Substitutions in a minibinder against the methyltransferase RsmD

The target was the bacterial 16S rRNA (guanine(966)-N(2))-methyltransferase RsmD: MRVVSGKYRGKKLLSPIDEKTRPTSDKVKESLFNIIGNYISDAVCLDLFSGSGALGIEAISRGAKKVVFNDLNKNSIRIIKDNLASLKNIETEYQVYNLDYLDFLKQTKEKYDVVFLDPPYAKKIHEEIIKYMQEKDLLNQVSIIAIETDVNDTIENKNYSFYKEYKYGTIKLTVLRIEK

The starting binder had 75 residues: SRRRRARRIQREVFLEFLDLSAELSNESFERAQQRFSAIFRARAAEIRDLSPPELPREMERIVRELVAEARRAEQ

This is the structural model for those sequences.
């Protein structure tokens, strides 16, 4: 997997073994950042289920103000840190956490402009996460949420000022906007 | 700074693009977004370095026309 654009364009990233079984790689990332890339500059971003950190690192490459990475898997955290260490002169502030997603959300003090949600399960926890973040005031005045799910998963509440779904085989990318 | 101001303009104009384009079909949105990105890239130096006083309003007008054209093409 490679950084698509920005300061680190073309850098090769280390990938976990389980990324070989995930179909969503470079095409989903490229499509997502084609959609939201103009909002990333100077944004505070959360990569809540980071994996290799590919999404958060793309945000770094595109000039995010701050990127927070979280993943439950310690091997993923090591890979994230190795990938970050391979990037020279990072101007973006970043933090890396190794927590369960709910424990992380309970402790974070940031307000986010962009949130990447790619949970490892087919369970429909993404709407619960969004609701929690709204209730706990973890989103800035205008926020973009990018959700990766199984193509058959449904998002029941579609009442957003921007809502679009994009299908890539068995994977669905949902991009939505939340306003306070 | 000039960089911070340019980034704020970029984000504000993009948010307006999202608002205006929300009801477009996915196909029309993708085409409009590609055109928005190309226009923004072509004017990147003006936005970053010079930021003329009228540029934010001009970019907003361009975005409104781009989305209006896309809507007409769907009808």
């Amino acid at each position: 997997m490679r950084v698509v654009s920005g300061k680190y364009r073309g850098k090769k990233l280390l990938s976990p073994i389980d990324e070989k079984t995930r179909p969503t790689s470079d095409k989903v990332k490229e499509s997502l950042f084609n959609i939201i890339g103009n909002y990333i500059s100077d944004a505070v971003c959360l990569d809540l289920f980071s994996g290799s950190g590919a999404l958060g690192i793309e945000a770094i490459s595109r000039g995010a103000k701050k990127v927070v990475f979280n993943d439950l898997n310690k091997n993923s955290i090591r890979i994230i840190k190795d990938n970050l260490a391979s990037l020279k002169n990072i101007e973006t502030e970043y933090q890396v956490y190794n927590l369960d997603y709910l424990d992380f959300l309970k402790q974070t003090k940031e307000k986010y402009d962009v949130v990447f949600l790619d949970p490892p399960y087919a369970k429909k926890i993404h709407e619960e996460i969004i609701k929690y973040m709204q209730e706990k005031d973890l989103l800035n005045q205008v926020s973009i949420i990018a959700i990766e799910t199984d193509v058959n998963d449904t998002i029941e509440n579609k009442n957003y000022s921007f809502y679009k779904e994009y299908k890539y085989g068995t994977i669905k990318l949902t991009v939505l906007r939340i306003e306070k | 700074s000039r960089r911070r101001r340019a980034r704020r303009i970029q984000r504000e104009v993009f948010l307006e693009f999202l608002d205006l384009s929300a009801e477009l079909s996915n196909e029309s949105f993708e085409r409009a977004q590609q055109r928005f990105s190309a226009i923004f890239r072509a004017r990147a130096a003006e936005i970053r370095d010079l930021s003329p006083p009228e540029l934010p309003r001009e970019m907003e007008r361009i975005v409104r026309e781009l989305v209006a054209e896309a809507r007409r093409a769907e009808q």

The site combined a helical stretch of the target (N34 to Y39), the adjoining S41 and D42, and strands carrying V142, I144, F162 to Y166 and R177. The binder faced it with two helices and their connecting loop. All structures and binding effects here are a model's predictions, not measurements. Each design was built on the best so far, the incumbent, and compared with it.

On this prediction, R11K with L24Y would make binding much weaker. No reliable pose emerged. R11, in the first helix, had hydrogen-bonded to and lain against target Y39 and formed a salt bridge with target D113, while loop residue L24 had bonded through its backbone to target K164. Lysine keeps the charge but lacks arginine's flat, branched tip, which may have mattered, though either substitution could have been responsible.

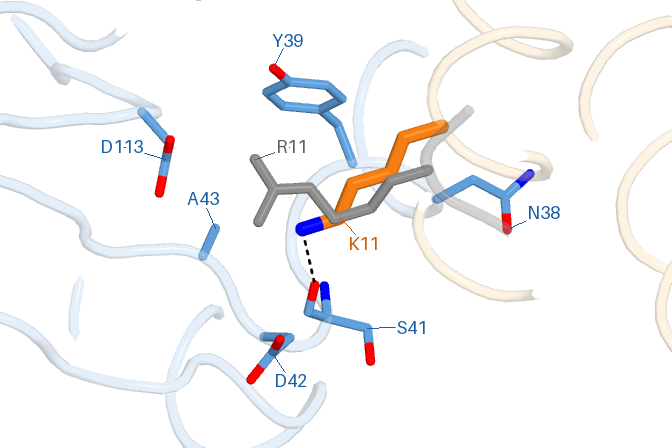
R11K near target Y39 and D113, with the old side chain gray, the new one orange and target residues blue. Dashes in these pictures mark polar contacts in a single prediction; the text goes by what most predictions agree on, which may be fewer bonds.

L15T with F40T produced far looser predicted binding and no dependable pose. L15, in the first helix, had rested on target Y39, V142 and R177, whereas F40, in the second, had no consistent target contact. Small, polar threonine may have covered the patch under L15 poorly, or the loss of F40 may have unsettled the binder's fold.

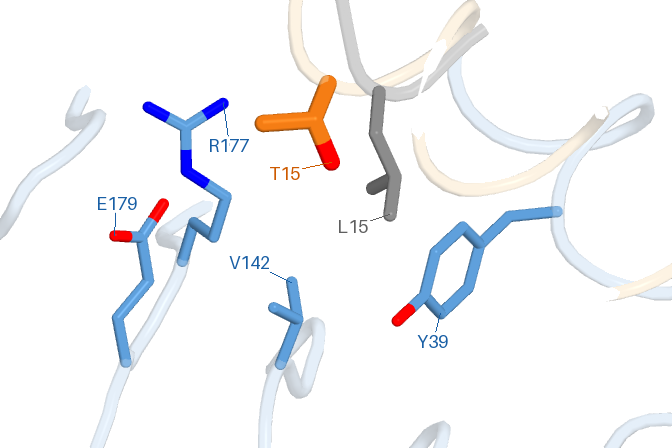
L15T beside target Y39, V142 and R177.

As I read the model, L18E with N26F was a large loss for binding, leaving the pose uncertain. L18 had lain against target F162, an unpromising neighbor for a carboxylate. N26, early in the second helix, had touched target Y166 and hydrogen-bonded to the backbone of target E165, which a phenylalanine side chain cannot do. Either change was a plausible cause.

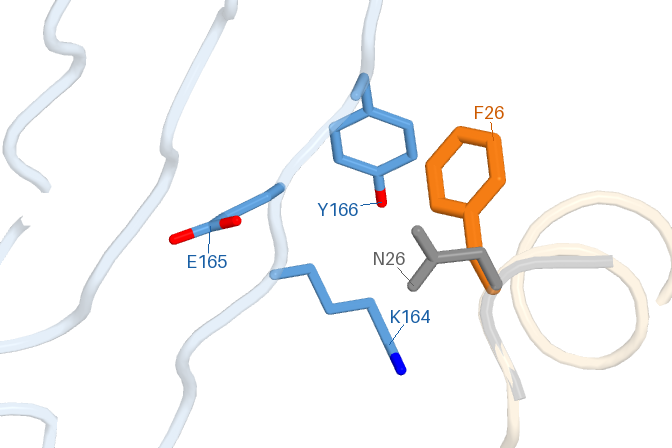
N26F, laid onto the earlier design's pose, near target K164, E165 and Y166.

F14I was predicted to make binding weaker, and the binder could not be placed with confidence. F14 had nestled among target I36, N38 and Y39. Isoleucine is also hydrophobic, so the ring's size or flat shape probably mattered.

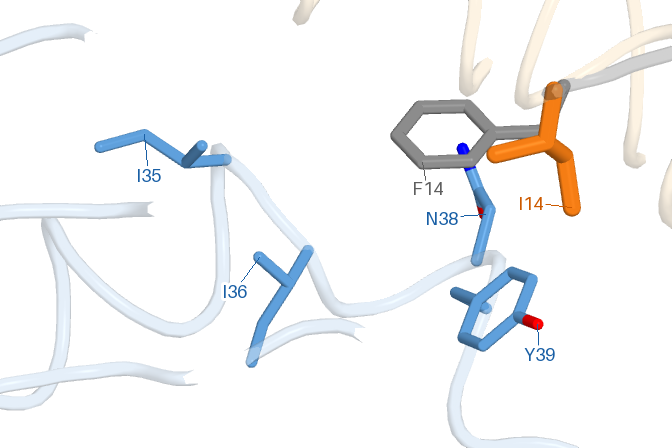
F14I among target I35, I36, N38 and Y39.

Q33M produced much tighter computed binding and became the incumbent. Q33, in the second helix, had hydrogen-bonded to the backbone of target N34, whereas methionine settled against target I35. A flexible nonpolar chain apparently suited this spot better than an amide. Elsewhere, binder R7 left target S41, and binder Q10 shifted its bond to the backbone of target N38.

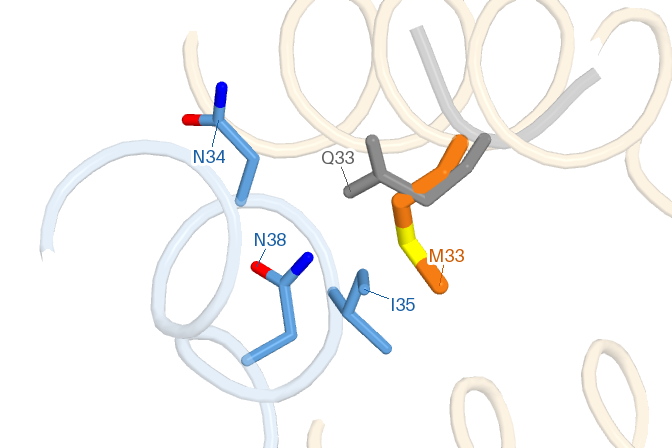
Q33M beside target N34, I35 and N38.

The way I read it, R11Q with N26F was a heavy loss for predicted binding, with no trustworthy pose. R11 had reached target Y39, D42, A43 and D113, and shorter, neutral glutamine could not supply its salt bridge. N26F again removed the amide that bonded to target E165. Their effects could not be separated.

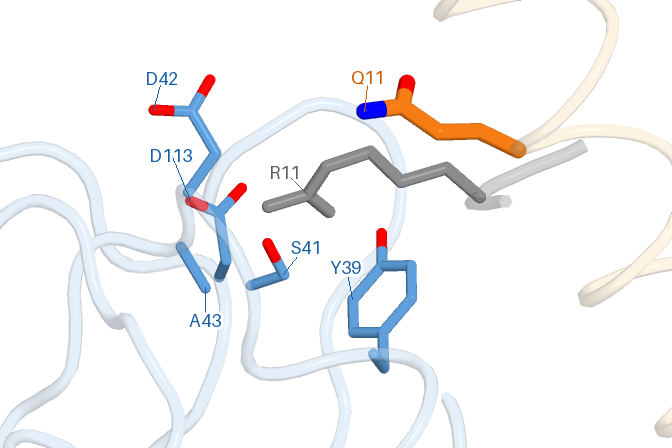
R11Q, laid onto the earlier design's pose, near target Y39, D42, A43 and D113.

On this prediction, Q10E with L24I would weaken binding greatly. The pose was unresolved. Q10 had bonded to the backbone of target N38, and glutamate lacks its hydrogen-bond donor. L24 had used its own backbone to hold target K164, so branching close to that backbone might also have disturbed the loop.

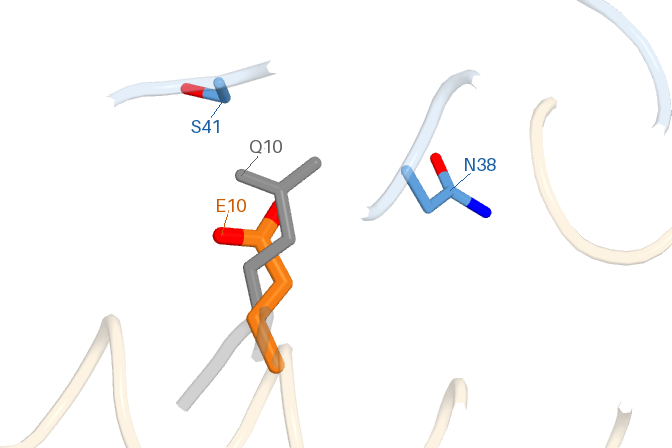
Q10E near target N38 and S41.

S37N with F40Y produced tighter modelled binding, and both were carried forward. S37, in the second helix, had hydrogen-bonded to target N38. The longer asparagine kept that partner and added the side chain and backbone of target N34. Y40, like F40, made no lasting target contact. This pointed toward N37, although the pair was not split. Binder F14 also regained target I36, while binder F36 eased away from target N38.

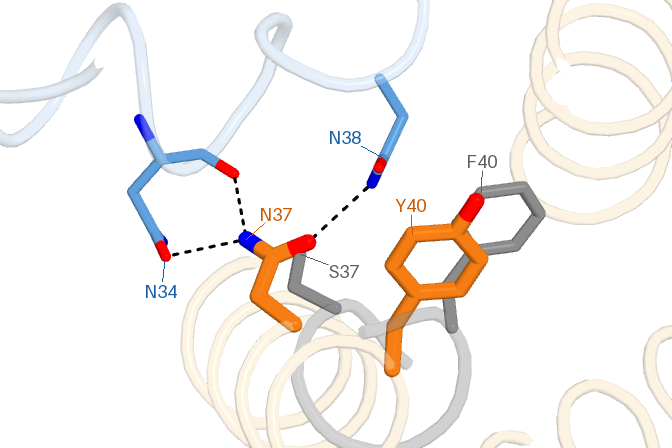
S37N and F40Y with target N34 and N38.

I read R11E as a large loss for computed binding. In this incumbent, R11 had lain on target Y39 and bonded to the backbone of target S41. Glutamate stayed on Y39 but lost the bond and brought negative charge close to target D113, probably causing repulsion. Binder Q10 and F14 also lost contacts with target N38.

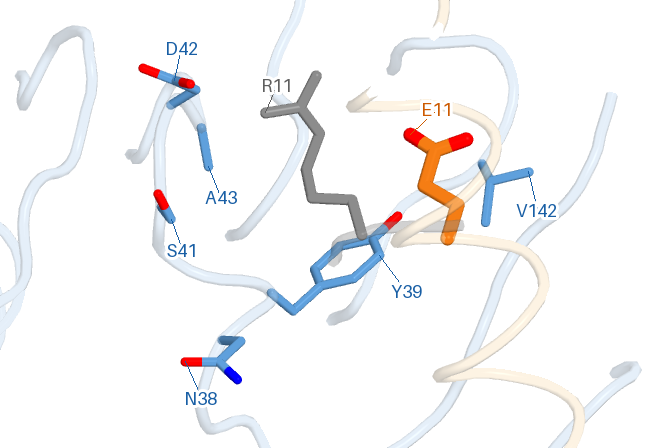
R11E near target Y39, S41 and D42.

Q10M with R11L was expected to make binding much weaker. M10 no longer held target N38, and L11 still touched target Y39 but gave up the bond to target S41. Binder F14 also slipped off N38, and L15 off Y39. Nonpolar side chains seemed poor replacements for hydrogen-bonding ones here, though neither was tested alone.

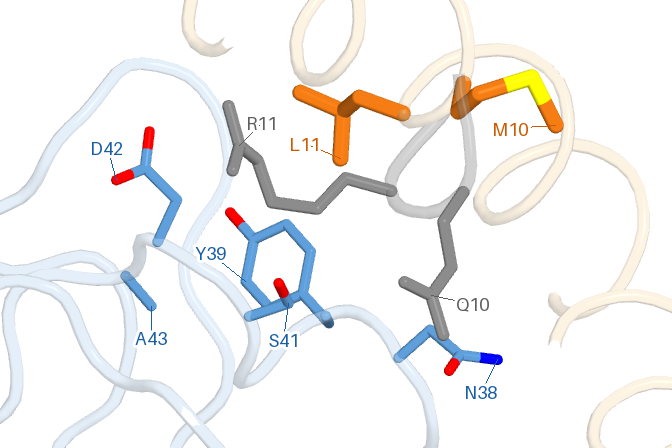
R11L and Q10M near target N38, Y39 and S41.

M33Y produced far looser predicted binding, with no convincing pose. Methionine had fitted against target I35. Together with the glutamine result, this suggested a spot that wanted a nonpolar chain but could not accommodate a rigid, hydroxyl-tipped ring.

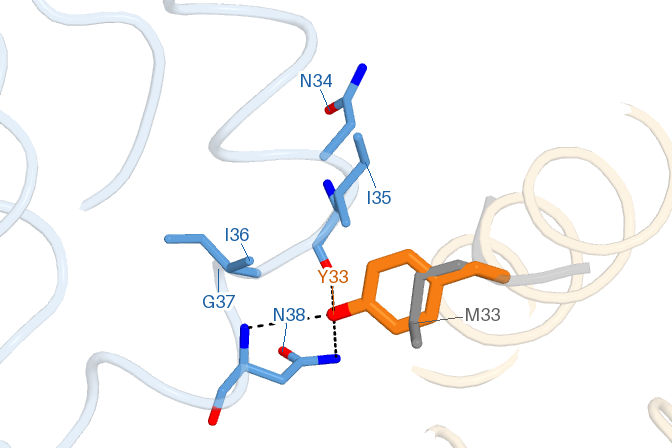
M33Y beside target N34, I35 and N38.

To my eye, E23D with Q34E was a non-event for modelled binding, and the incumbent stayed. Loop position 23 only grazed target K164, and position 34 only grazed target N34, both before and after. Such marginal contacts offered little to gain or lose.

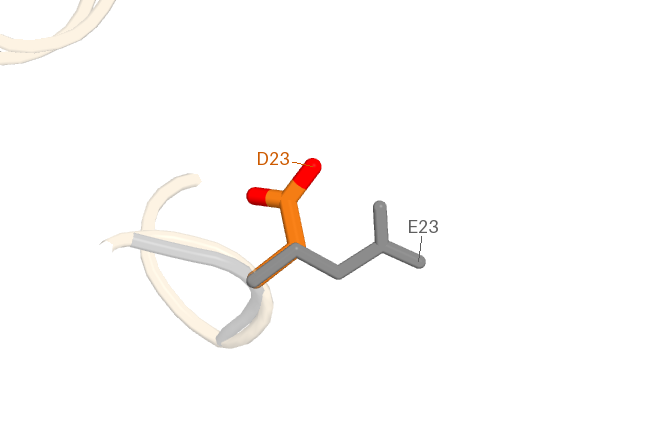
E23D, with no target residue near enough to be drawn.

On this prediction, Q10H with N26V would make binding weaker. Histidine preserved the hydrogen bond and close contact with target N38. Valine still touched target K164 and Y166 but lost the bonds to target E165 and Y166, and binder F14 drew away from target I36 and I144. The contacts made N26V the likelier cause, without proving it.

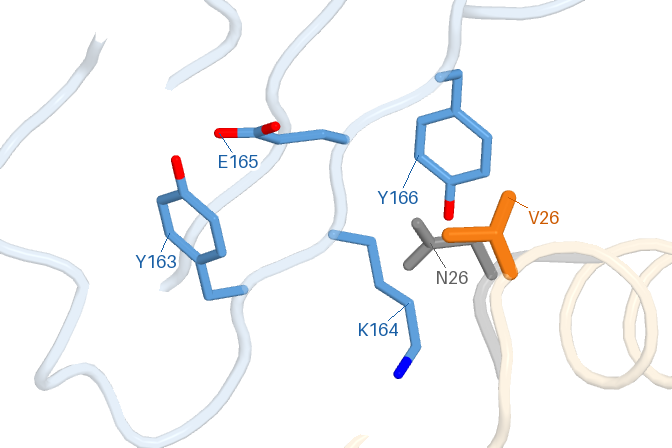
N26V beside target K164, E165 and Y166.

L15T with L24Q produced much looser computed binding and no settled pose. L15 had covered target Y39 and V142, and the L24 backbone had held target K164. The repeat with L15T suggested that this patch needed leucine's nonpolar bulk, but L24Q could have contributed.

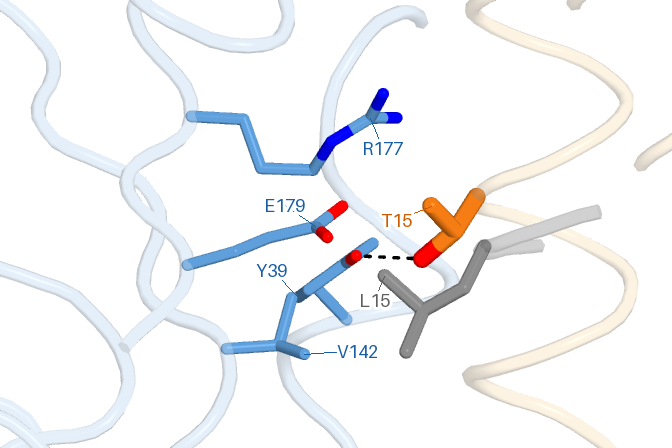
L15T near target Y39, V142 and R177.

As I saw it, Q34L with F36Y left predicted binding about the same, and neither was kept. Leucine sat more closely against target N34, while tyrosine, like phenylalanine, merely brushed target N38. The added contact brought no evident benefit.

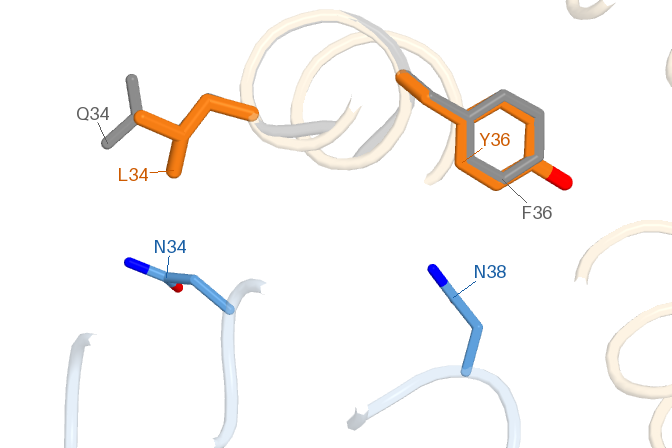
Q34L and F36Y near target N34 and N38.

N37D was predicted to make binding far weaker. Asparagine had hydrogen-bonded to target N34 and N38, whereas aspartate hardly reached N38. The two are nearly the same size, but aspartate is charged and cannot donate a hydrogen bond, as serine and asparagine can, which probably explained the loss. Binder F14 also left target I36 and I144.

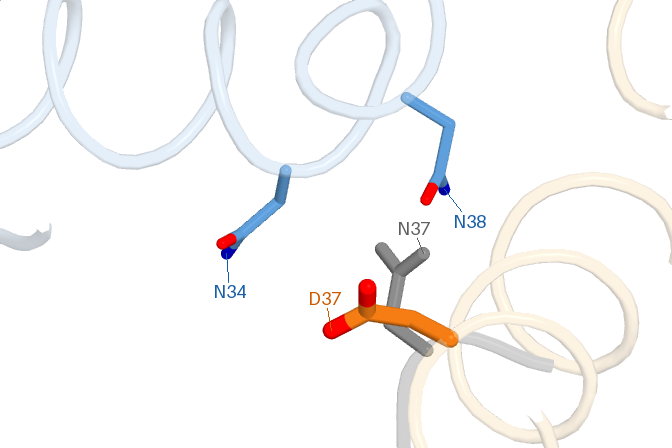
N37D beside target N34 and N38.

R7A with Q10R produced tighter predicted binding and became the incumbent. Alanine still touched target S41, and R10 kept glutamine's hydrogen bond and close contact with target N38. Binder Q34 and F36 moved against target N34 and N38, respectively. The largely unchanged contacts at the substituted positions did not explain the gain, and neither substitution could be credited alone.

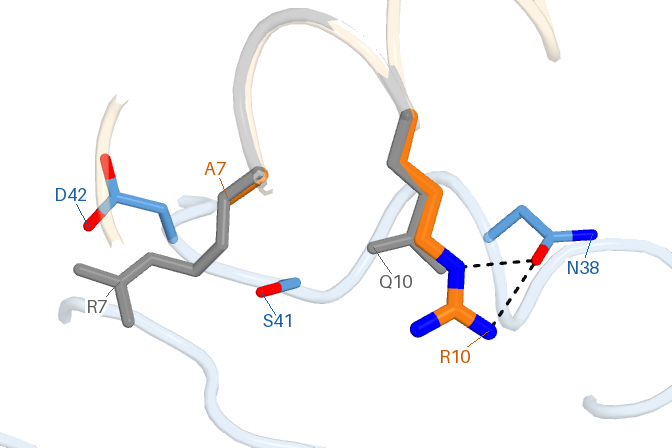
R7A and Q10R near target N38, S41 and D42.

That design was the best overall. It carried R7A, Q10R, Q33M, S37N and F40Y, had a confidently modelled interface, and was predicted to bind far better than the start. Its sequence was: SRRRRAARIRREVFLEFLDLSAELSNESFERAMQRFNAIYRARAAEIRDLSPPELPREMERIVRELVAEARRAEQ

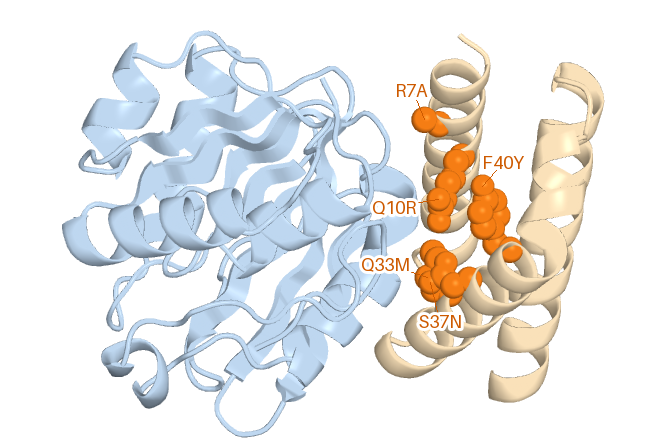
The final complex, with the target pale blue, the binder pale orange and side chains that differ from the start as orange spheres.

Taken together, the predictions favored a nonpolar center: an aromatic ring at binder position 14 against target I36, Y39 and I144, leucine at 15 on target Y39 and V142, and flexible methionine at 33 on target I35. Binder L18 and F29 covered target F162, although L18 was changed only in a pair and F29 never.

Around that center, they favored hydrogen-bond donors: arginine at binder position 11 by target Y39 and D113, asparagine at 37 for target N34 and N38, asparagine at 26 for the target backbone at E165, and a polar residue such as arginine at 10 for target N38. The binder loop held target K164 through its backbone, and positions 23, 34 and 36 tolerated the changes tried. The clearest things to avoid were negative charge at 11 or 37, isoleucine at 14 and tyrosine at 33. Replacing L15, L24 or N26 also looked risky, on the less certain evidence of paired substitutions.